Side-chain changes in a minibinder for holo-[acyl-carrier-protein] synthase

The target is bacterial holo-[acyl-carrier-protein] synthase, the enzyme that attaches the phosphopantetheine arm to acyl carrier protein. The site consists mostly of beta strands, with neighbouring loops and a small part of a helix.

Target sequence: MIKGIGVDIVEIDRISQGLEKKVLHDKELEILEKFNGERRKKEFVAGRFSLKESLIKAFGEYIPLKKIAILNNEIGKPYIIEESKEYLFKKFGKKNIHISISHEKHYVVTMVVIEEVE

The starting binder has 72 residues: SMTLEEIRRAAARALGYLAEFLESLDYPPEEIRRDVEIMMGQFARILKELNPGVSAEKIQRIIREEAARALQ

This is the structural model for those sequences.
Amino acid sequence: MIKGIGVDIVEIDRISQGLEKKVLHDKELEILEKFNGERRKKEFVAGRFSLKESLIKAFGEYIPLKKIAILNNEIGKPYIIEESKEYLFKKFGKKNIHISISHEKHYVVTMVVIEEVE
Amino acid sequence: SMTLEEIRRAAARALGYLAEFLESLDYPPEEIRRDVEIMMGQFARILKELNPGVSAEKIQRIIREEAARALQ
Repeated sequence: MIKGIGVDIVEIDRISQGLEKKVLHDKELEILEKFNGERRKKEFVAGRFSLKESLIKAFGEYIPLKKIAILNNEIGKPYIIEESKEYLFKKFGKKNIHISISHEKHYVVTMVVIEEVE
Repeated sequence: SMTLEEIRRAAARALGYLAEFLESLDYPPEEIRRDVEIMMGQFARILKELNPGVSAEKIQRIIREEAARALQ
């Protein structure tokens, strides 16, 4: 059963300097520092900011953004790290959390679908 | 702000993705329709905030068109 859905859109060029320090988990900051070029950094921050906004919308409650880390697996698929899932499950109960990030030329679209565990 | 084409493309991708995702999980068509309708409401608010110069009616029309396409 679907318990919540969140969607968000962020214009990549509107990402301000300093936003990463307010939004990114330490593990995400480590990844950000490996990128060459301001465009790739903006895209990464936009995607993570937007996804965390979608997560808040899907749960219907505020979530401290820096508590959540989204990394990529070997094939590039995004996932929420185990420590962040434990934080969410302690607060909201165990859920199946489905996340999606889609990059366009000028914006990113994100979605979170929350499903009850059967 | 977004162009009208960008607005339509964003709606098409998100609503289509949701419908296809729920279909892949074998959700019934009526549940897929309900969830797409919830997303339509969220999208309308977001797109209006991002595009204050575009009328709410035009945004809603675009979203309804793309939702109908996604639910075919």

The structures and the changes in binding described here are all computed, and none is confirmed by measurement. Each round alters the running best, initially the starting binder, and is compared with it.

Is Y27F expected to increase the binder's affinity for the target? No, a decrease is expected. Tyr27, in a binder loop, rests against the target's Ile2 and hydrogen-bonds to its Glu115. Phenylalanine keeps the ring but lacks the hydroxyl, which suggests that hydrogen bonding matters here, although the variant cannot be placed reliably on the target.

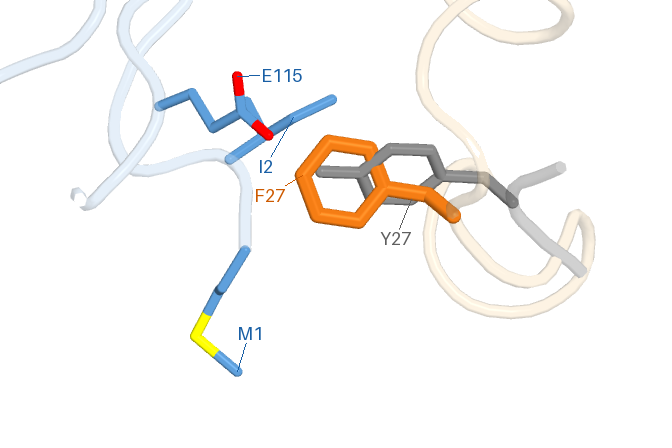
Y27F, with the old side chain in gray, the new one in orange, and target residues Met1, Ile2 and Glu115 in blue. In every panel, a dashed line is a polar contact in that particular model; the text counts only contacts that most of the models share.

Is binding better after L18D, or not? It is predicted to be worse. Leu18, in the binder's first helix, lies against the target's Ile5 and Met111. The variant's position is uncertain, but burying a charged aspartate among those nonpolar side chains would probably be costly.

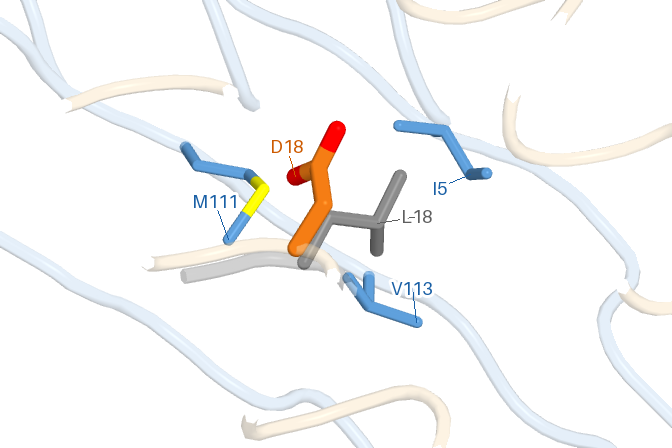
L18D, laid onto the earlier design's pose, with target residues Ile5, Met111 and Val113.

Would E6K with F43D hurt the binder's grip on the target? Yes, the pair is predicted to weaken it. In the first helix, Glu6 touches the target's Tyr107 and shares a backbone hydrogen bond with it. In the second, Phe43 covers the target's Val7 and Ile9. Reversing one charge or adding another at a hydrophobic patch could each do harm, and no dependable structure emerges to tell them apart.

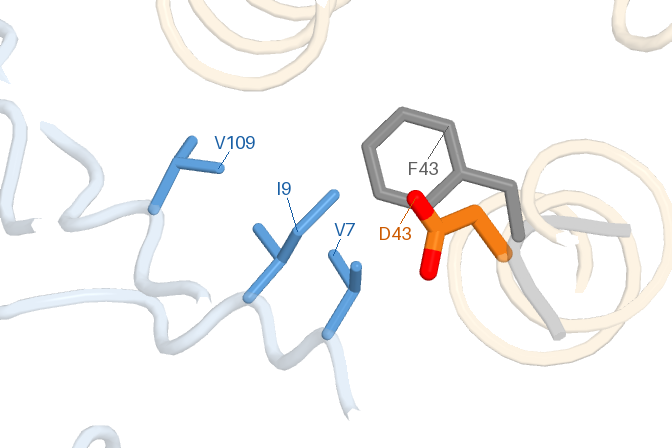
F43D with target residues Val7, Ile9 and Val109.

Should L18V be kept or tossed? Toss it; predicted binding worsens, and the binder's placement is again uncertain. Valine is nonpolar, but it is shorter than leucine and less suited to a helix. Together with L18D, this suggests that meeting the target's Ile5 and Met111 takes reach as well as hydrophobicity.

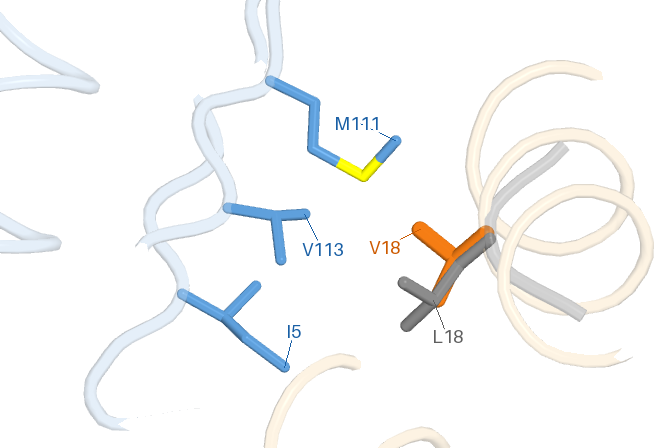
L18V, laid onto the earlier design's pose, with target residues Ile5, Met111 and Val113.

Would you keep Q42T or drop it? Drop it; modelled binding suffers. From the second helix, Gln42 hydrogen-bonds to the target's backbone at Ile5 and Val7 and leans on the latter. Threonine is probably too short to reach that strand, though there is no trustworthy pose to check.

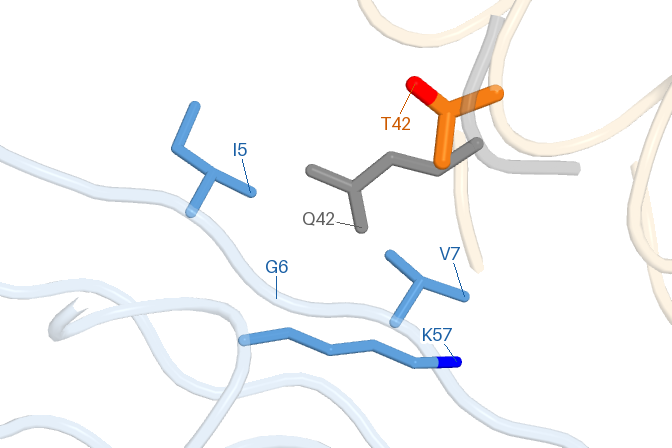
Q42T with target residues Ile5, Gly6, Val7 and Lys57.

After A10V, does the binder hold the target more or less avidly? Apparently neither; computed binding is about the same. Ala10, in the first helix, touches the target's Tyr107, whereas valine meets its Glu104 and Val109. The binder's Glu6 also stops packing against that tyrosine, so gains and losses may cancel. The starting binder remains the running best.

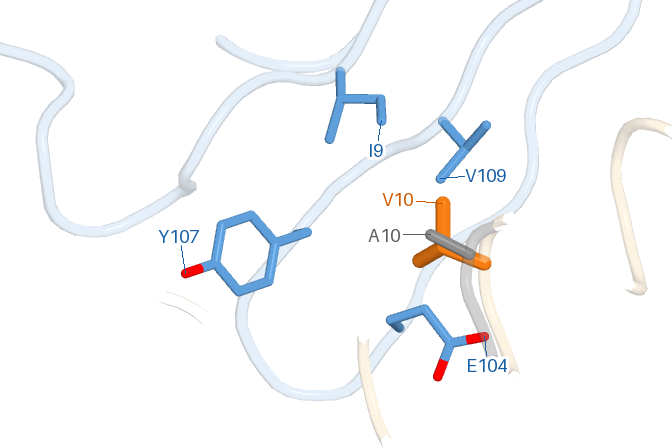
A10V with target residues Ile9, Glu104, Tyr107 and Val109.

Is F21L expected to raise affinity? Yes, a large increase is expected. At this first-helix position, both phenylalanine and leucine sit against the target's His98 and Val113, so the contacts alone do not explain the gain. A smaller, more flexible side chain that favors helices may fit more comfortably. F21L is carried forward.

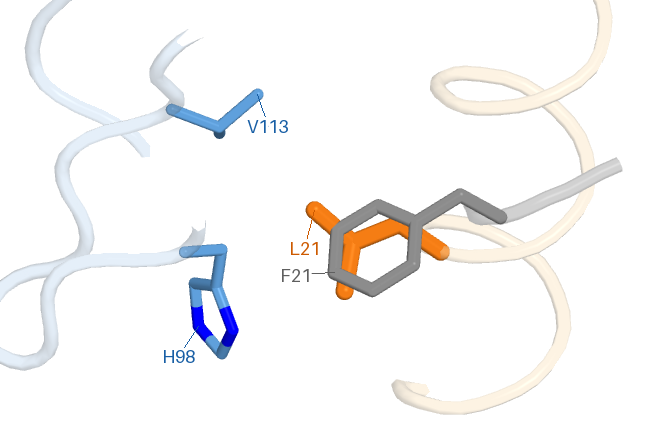
F21L with target residues His98 and Val113.

Is binding better after Y27V with I46Y? No, it is predicted to be far worse. In the running best, Tyr27 lies against the target's Met1 and Ile2 and hydrogen-bonds to the latter's backbone, while valine only grazes Ile2. In the second helix, replacing Ile46 trades contact with the target's Ile9 for packing and a hydrogen bond with its Lys57. Both changes give up nonpolar contact, and either could be responsible.

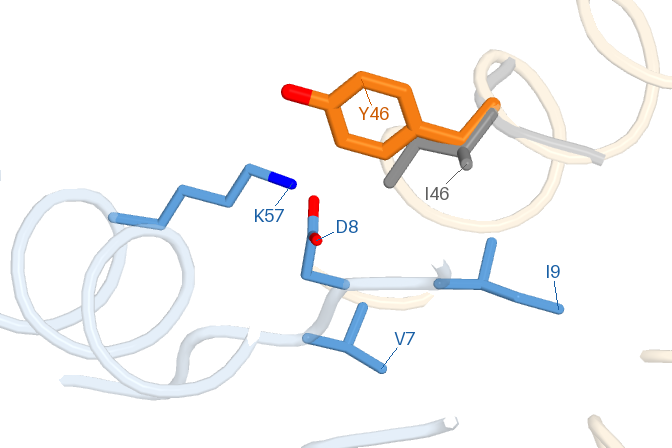
I46Y with target residues Val7, Asp8, Ile9 and Lys57.

Would L47Y hurt the binder's grip? Yes, it is expected to weaken binding. Leu47, in the second helix, touches the target's Ile9, and so does tyrosine. The unchanged partner leaves the cause unclear, though a bulky ring with a polar tip may suit this spot less well.

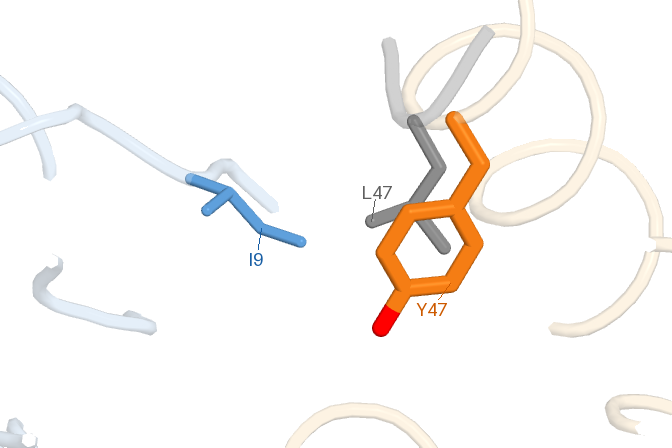
L47Y with target residue Ile9.

D35P with M39W: keep or toss? Toss; computed binding worsens greatly. Both lie in the second helix. Position 35 moves from the target's Ile5 to its Ile2, while tryptophan retains methionine's target partners, Ile5, Val7 and Met111. The binder shifts, however: its Tyr17 leaves the target's Ser100 and Met111, and its Leu18 leaves the target's Ile5. Proline may distort the helix, or tryptophan may wedge the surfaces apart.

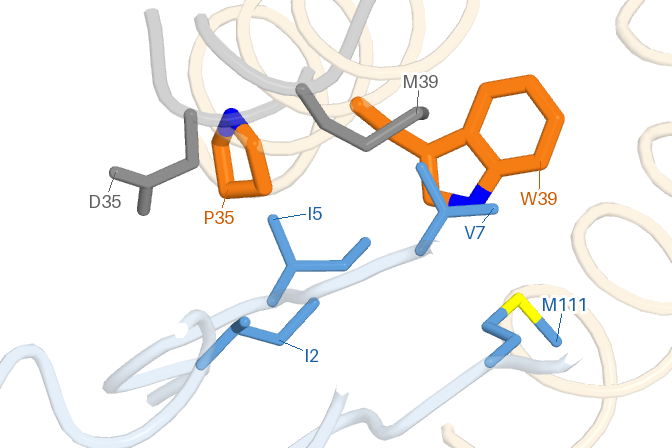
M39W and D35P with target residues Ile2, Ile5, Val7 and Met111.

Would you keep V36Y or drop it? Drop it; predicted binding suffers badly. Val36, in the second helix, only brushes the target's Ile5, and tyrosine finds no lasting partner on the target. The binder's Ile46 gains contact with the target's Asp8. None of this explains so large a loss, though the ring might disturb the binder's own packing.

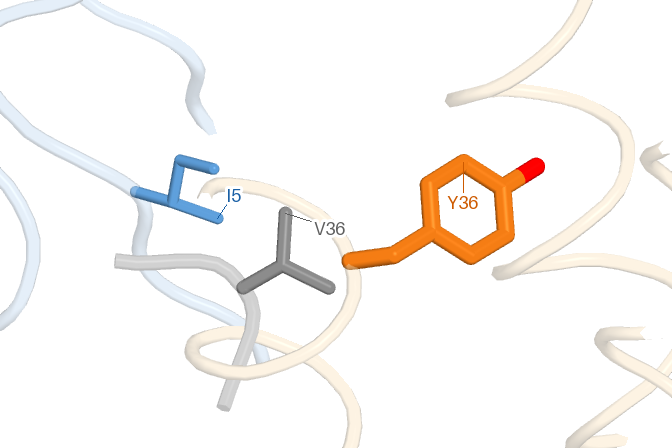
V36Y with target residue Ile5.

After Y17E, does the binder bind more or less avidly? Much less avidly, by prediction. Tyr17, in the first helix, lies across the target's Ser100 and Met111 and hydrogen-bonds to the backbone of its Ile99. Glutamate keeps only the serine contact. The binder's Met39 also loses the target's Met111, and contacts around the target's Tyr107 rearrange. In this design, reduced cover of that methionine may be part of the cost.

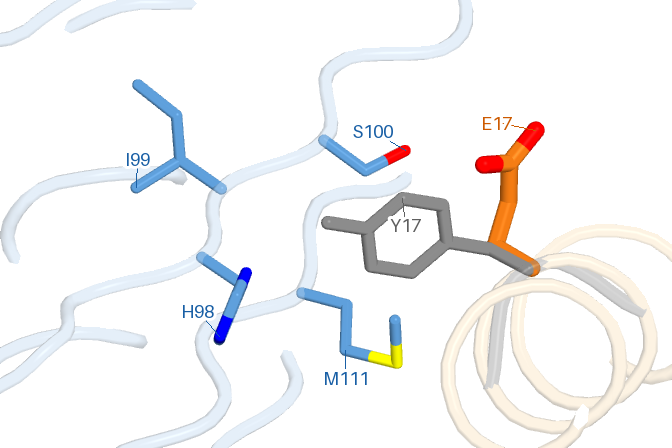
Y17E with target residues His98, Ile99, Ser100 and Met111.

Is M2Y expected to increase affinity? No, a large decrease is expected. Met2, in the binder's opening loop, nestles against the target's Tyr107 and shares a backbone hydrogen bond with it. A rigid ring may not fit where flexible methionine does, but the modelled complex is too uncertain to show this.

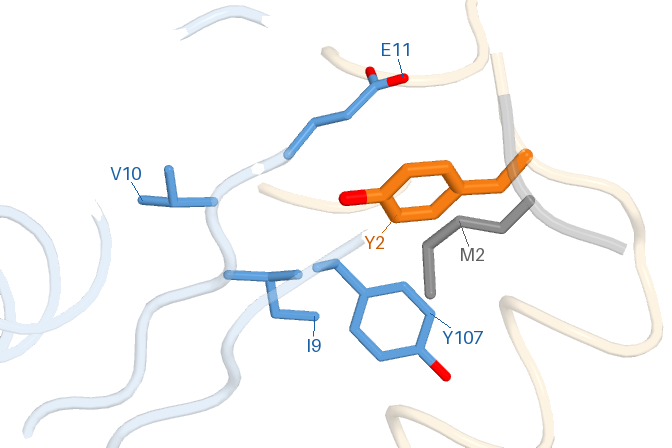
M2Y with target residues Ile9, Val10, Glu11 and Tyr107.

Is binding better after D35A, or not? Yes, it is predicted to be far better. Asp35 holds a charge from the second helix against the target's nonpolar Ile5, whereas alanine just skims that residue and the target's Ile2. The binder's Ala14 and Ile38 now reach the target's Met111 and Ile5 respectively, while its Arg13 and Leu18 stop packing against the target's Glu104 and Met111. Removing the charge probably eases burial of this patch, and alanine also favors a helix. D35A joins F21L in the running best.

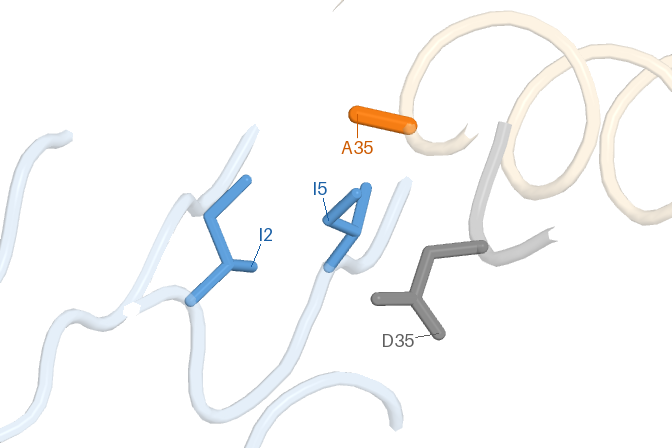
D35A, with the old binder laid onto the new pose, beside target residues Ile2 and Ile5.

Would I46W hurt the binder's grip? Yes, it is predicted to weaken it greatly. The binder's Ile46 touches the target's Val7 and Ile9, while tryptophan meets its Asp8 and Ile9. Although the binder's Tyr17 and Leu18 regain contacts, its Ala14 and Ile38 lose theirs, and its Gln42 loses the hydrogen bond to the target's Ile5. The ring seems too bulky to let the second helix settle, which would also fit the round containing I46Y.

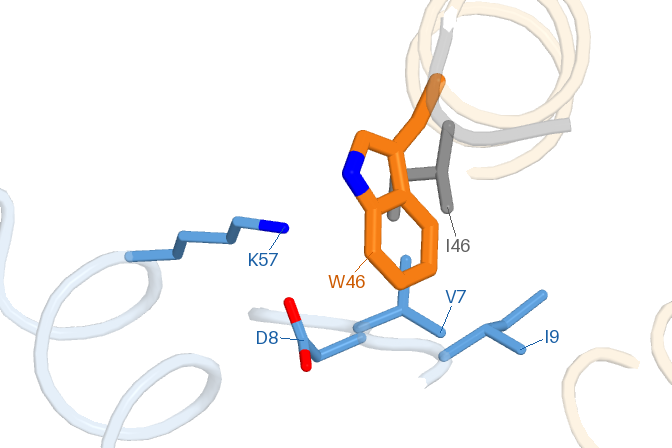
I46W with target residues Val7, Asp8, Ile9 and Lys57.

R13D with F43L: keep or toss? Keep; modelled binding improves. In the first helix, Arg13 forms a salt bridge with the target's Glu104. Aspartate instead touches and hydrogen-bonds to the target's Ser102, despite the like charge of that nearby glutamate. Of Phe43's target partners, Val7, Ile9 and Val109, leucine keeps only Val7, and the binder's Met39 loses the target's Met111. The new hydrogen bond or an easier fit for leucine may outweigh these losses, but neither change can be credited alone. Both are carried forward.

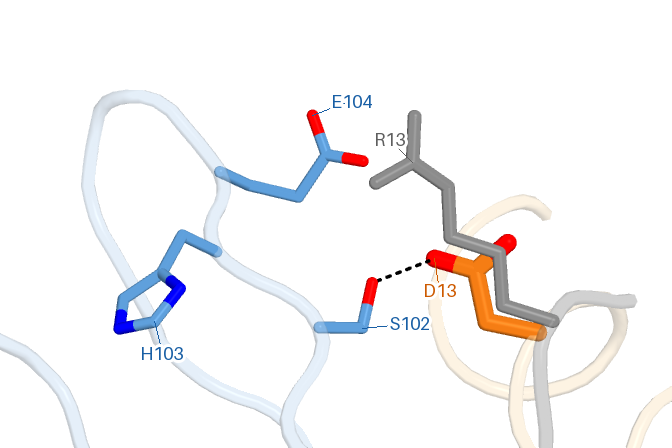
R13D with target residues Ser102, His103 and Glu104.

Would you keep D13R with Y17E, or drop the pair? Either way, predicted binding hardly shifts, and the running best stands. Arginine restores the salt bridge to the target's Glu104 as the binder's Arg9 loses its own. Glutamate, replacing the tyrosine ring, hydrogen-bonds to the target's Ser100 and Ser102 and still touches its Met111. The binder's Leu18 and Met39 regain that methionine as its Ala14 loses it, and this continued cover may be why Y17E is tolerated here. Arginine alone cannot explain the difference, since it is also present in the earlier Y17E variant.

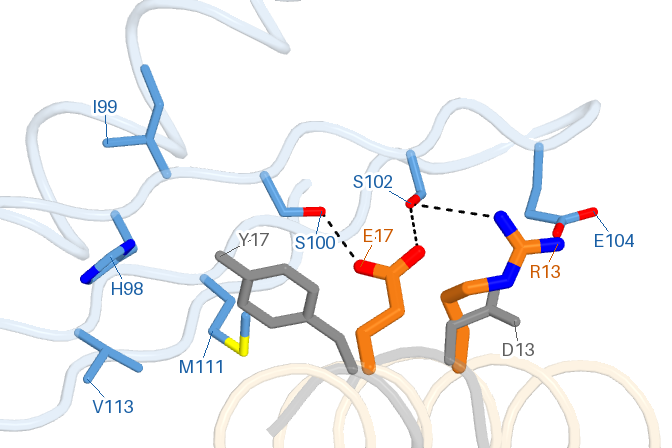
Y17E and D13R with target residues His98, Ile99, Ser100, Ser102, Glu104, Met111 and Val113.

The best design overall carries R13D, F21L, D35A and F43L, and is predicted to bind far better than the start: SMTLEEIRRAAADALGYLAELLESLDYPPEEIRRAVEIMMGQLARILKELNPGVSAEKIQRIIREEAARALQ

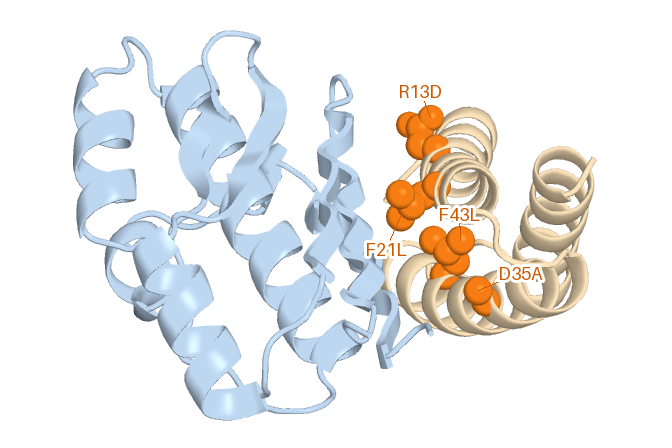
The whole final complex, with the target in pale blue, the binder in pale orange and the side chains that differ from the start as orange spheres.

The predictions favor covering the target's nonpolar strand residues, Ile5, Val7, Ile9, Met111 and Val113, mostly with moderately sized hydrophobic side chains. On the binder, that means leucine at 18, 21 and 47, isoleucine at 46 and a small, uncharged alanine at 35, with Met39 and Leu43 adding to the surface. They also favor hydrogen bonds from the binder's Gln42 and Tyr27, and its Met2 against the target's Tyr107. Tyrosine is the safer choice at binder position 17, while aspartate at 13 is supported only alongside Leu43.

The predictions argue against aromatic rings at binder positions 2, 21, 36, 46 and 47, shorter side chains at 18 and 42, and acidic groups facing the target's Ile5. Lys6, Val27, Pro35, Trp39 and Asp43 in the binder also merit caution, though each appears only alongside another change.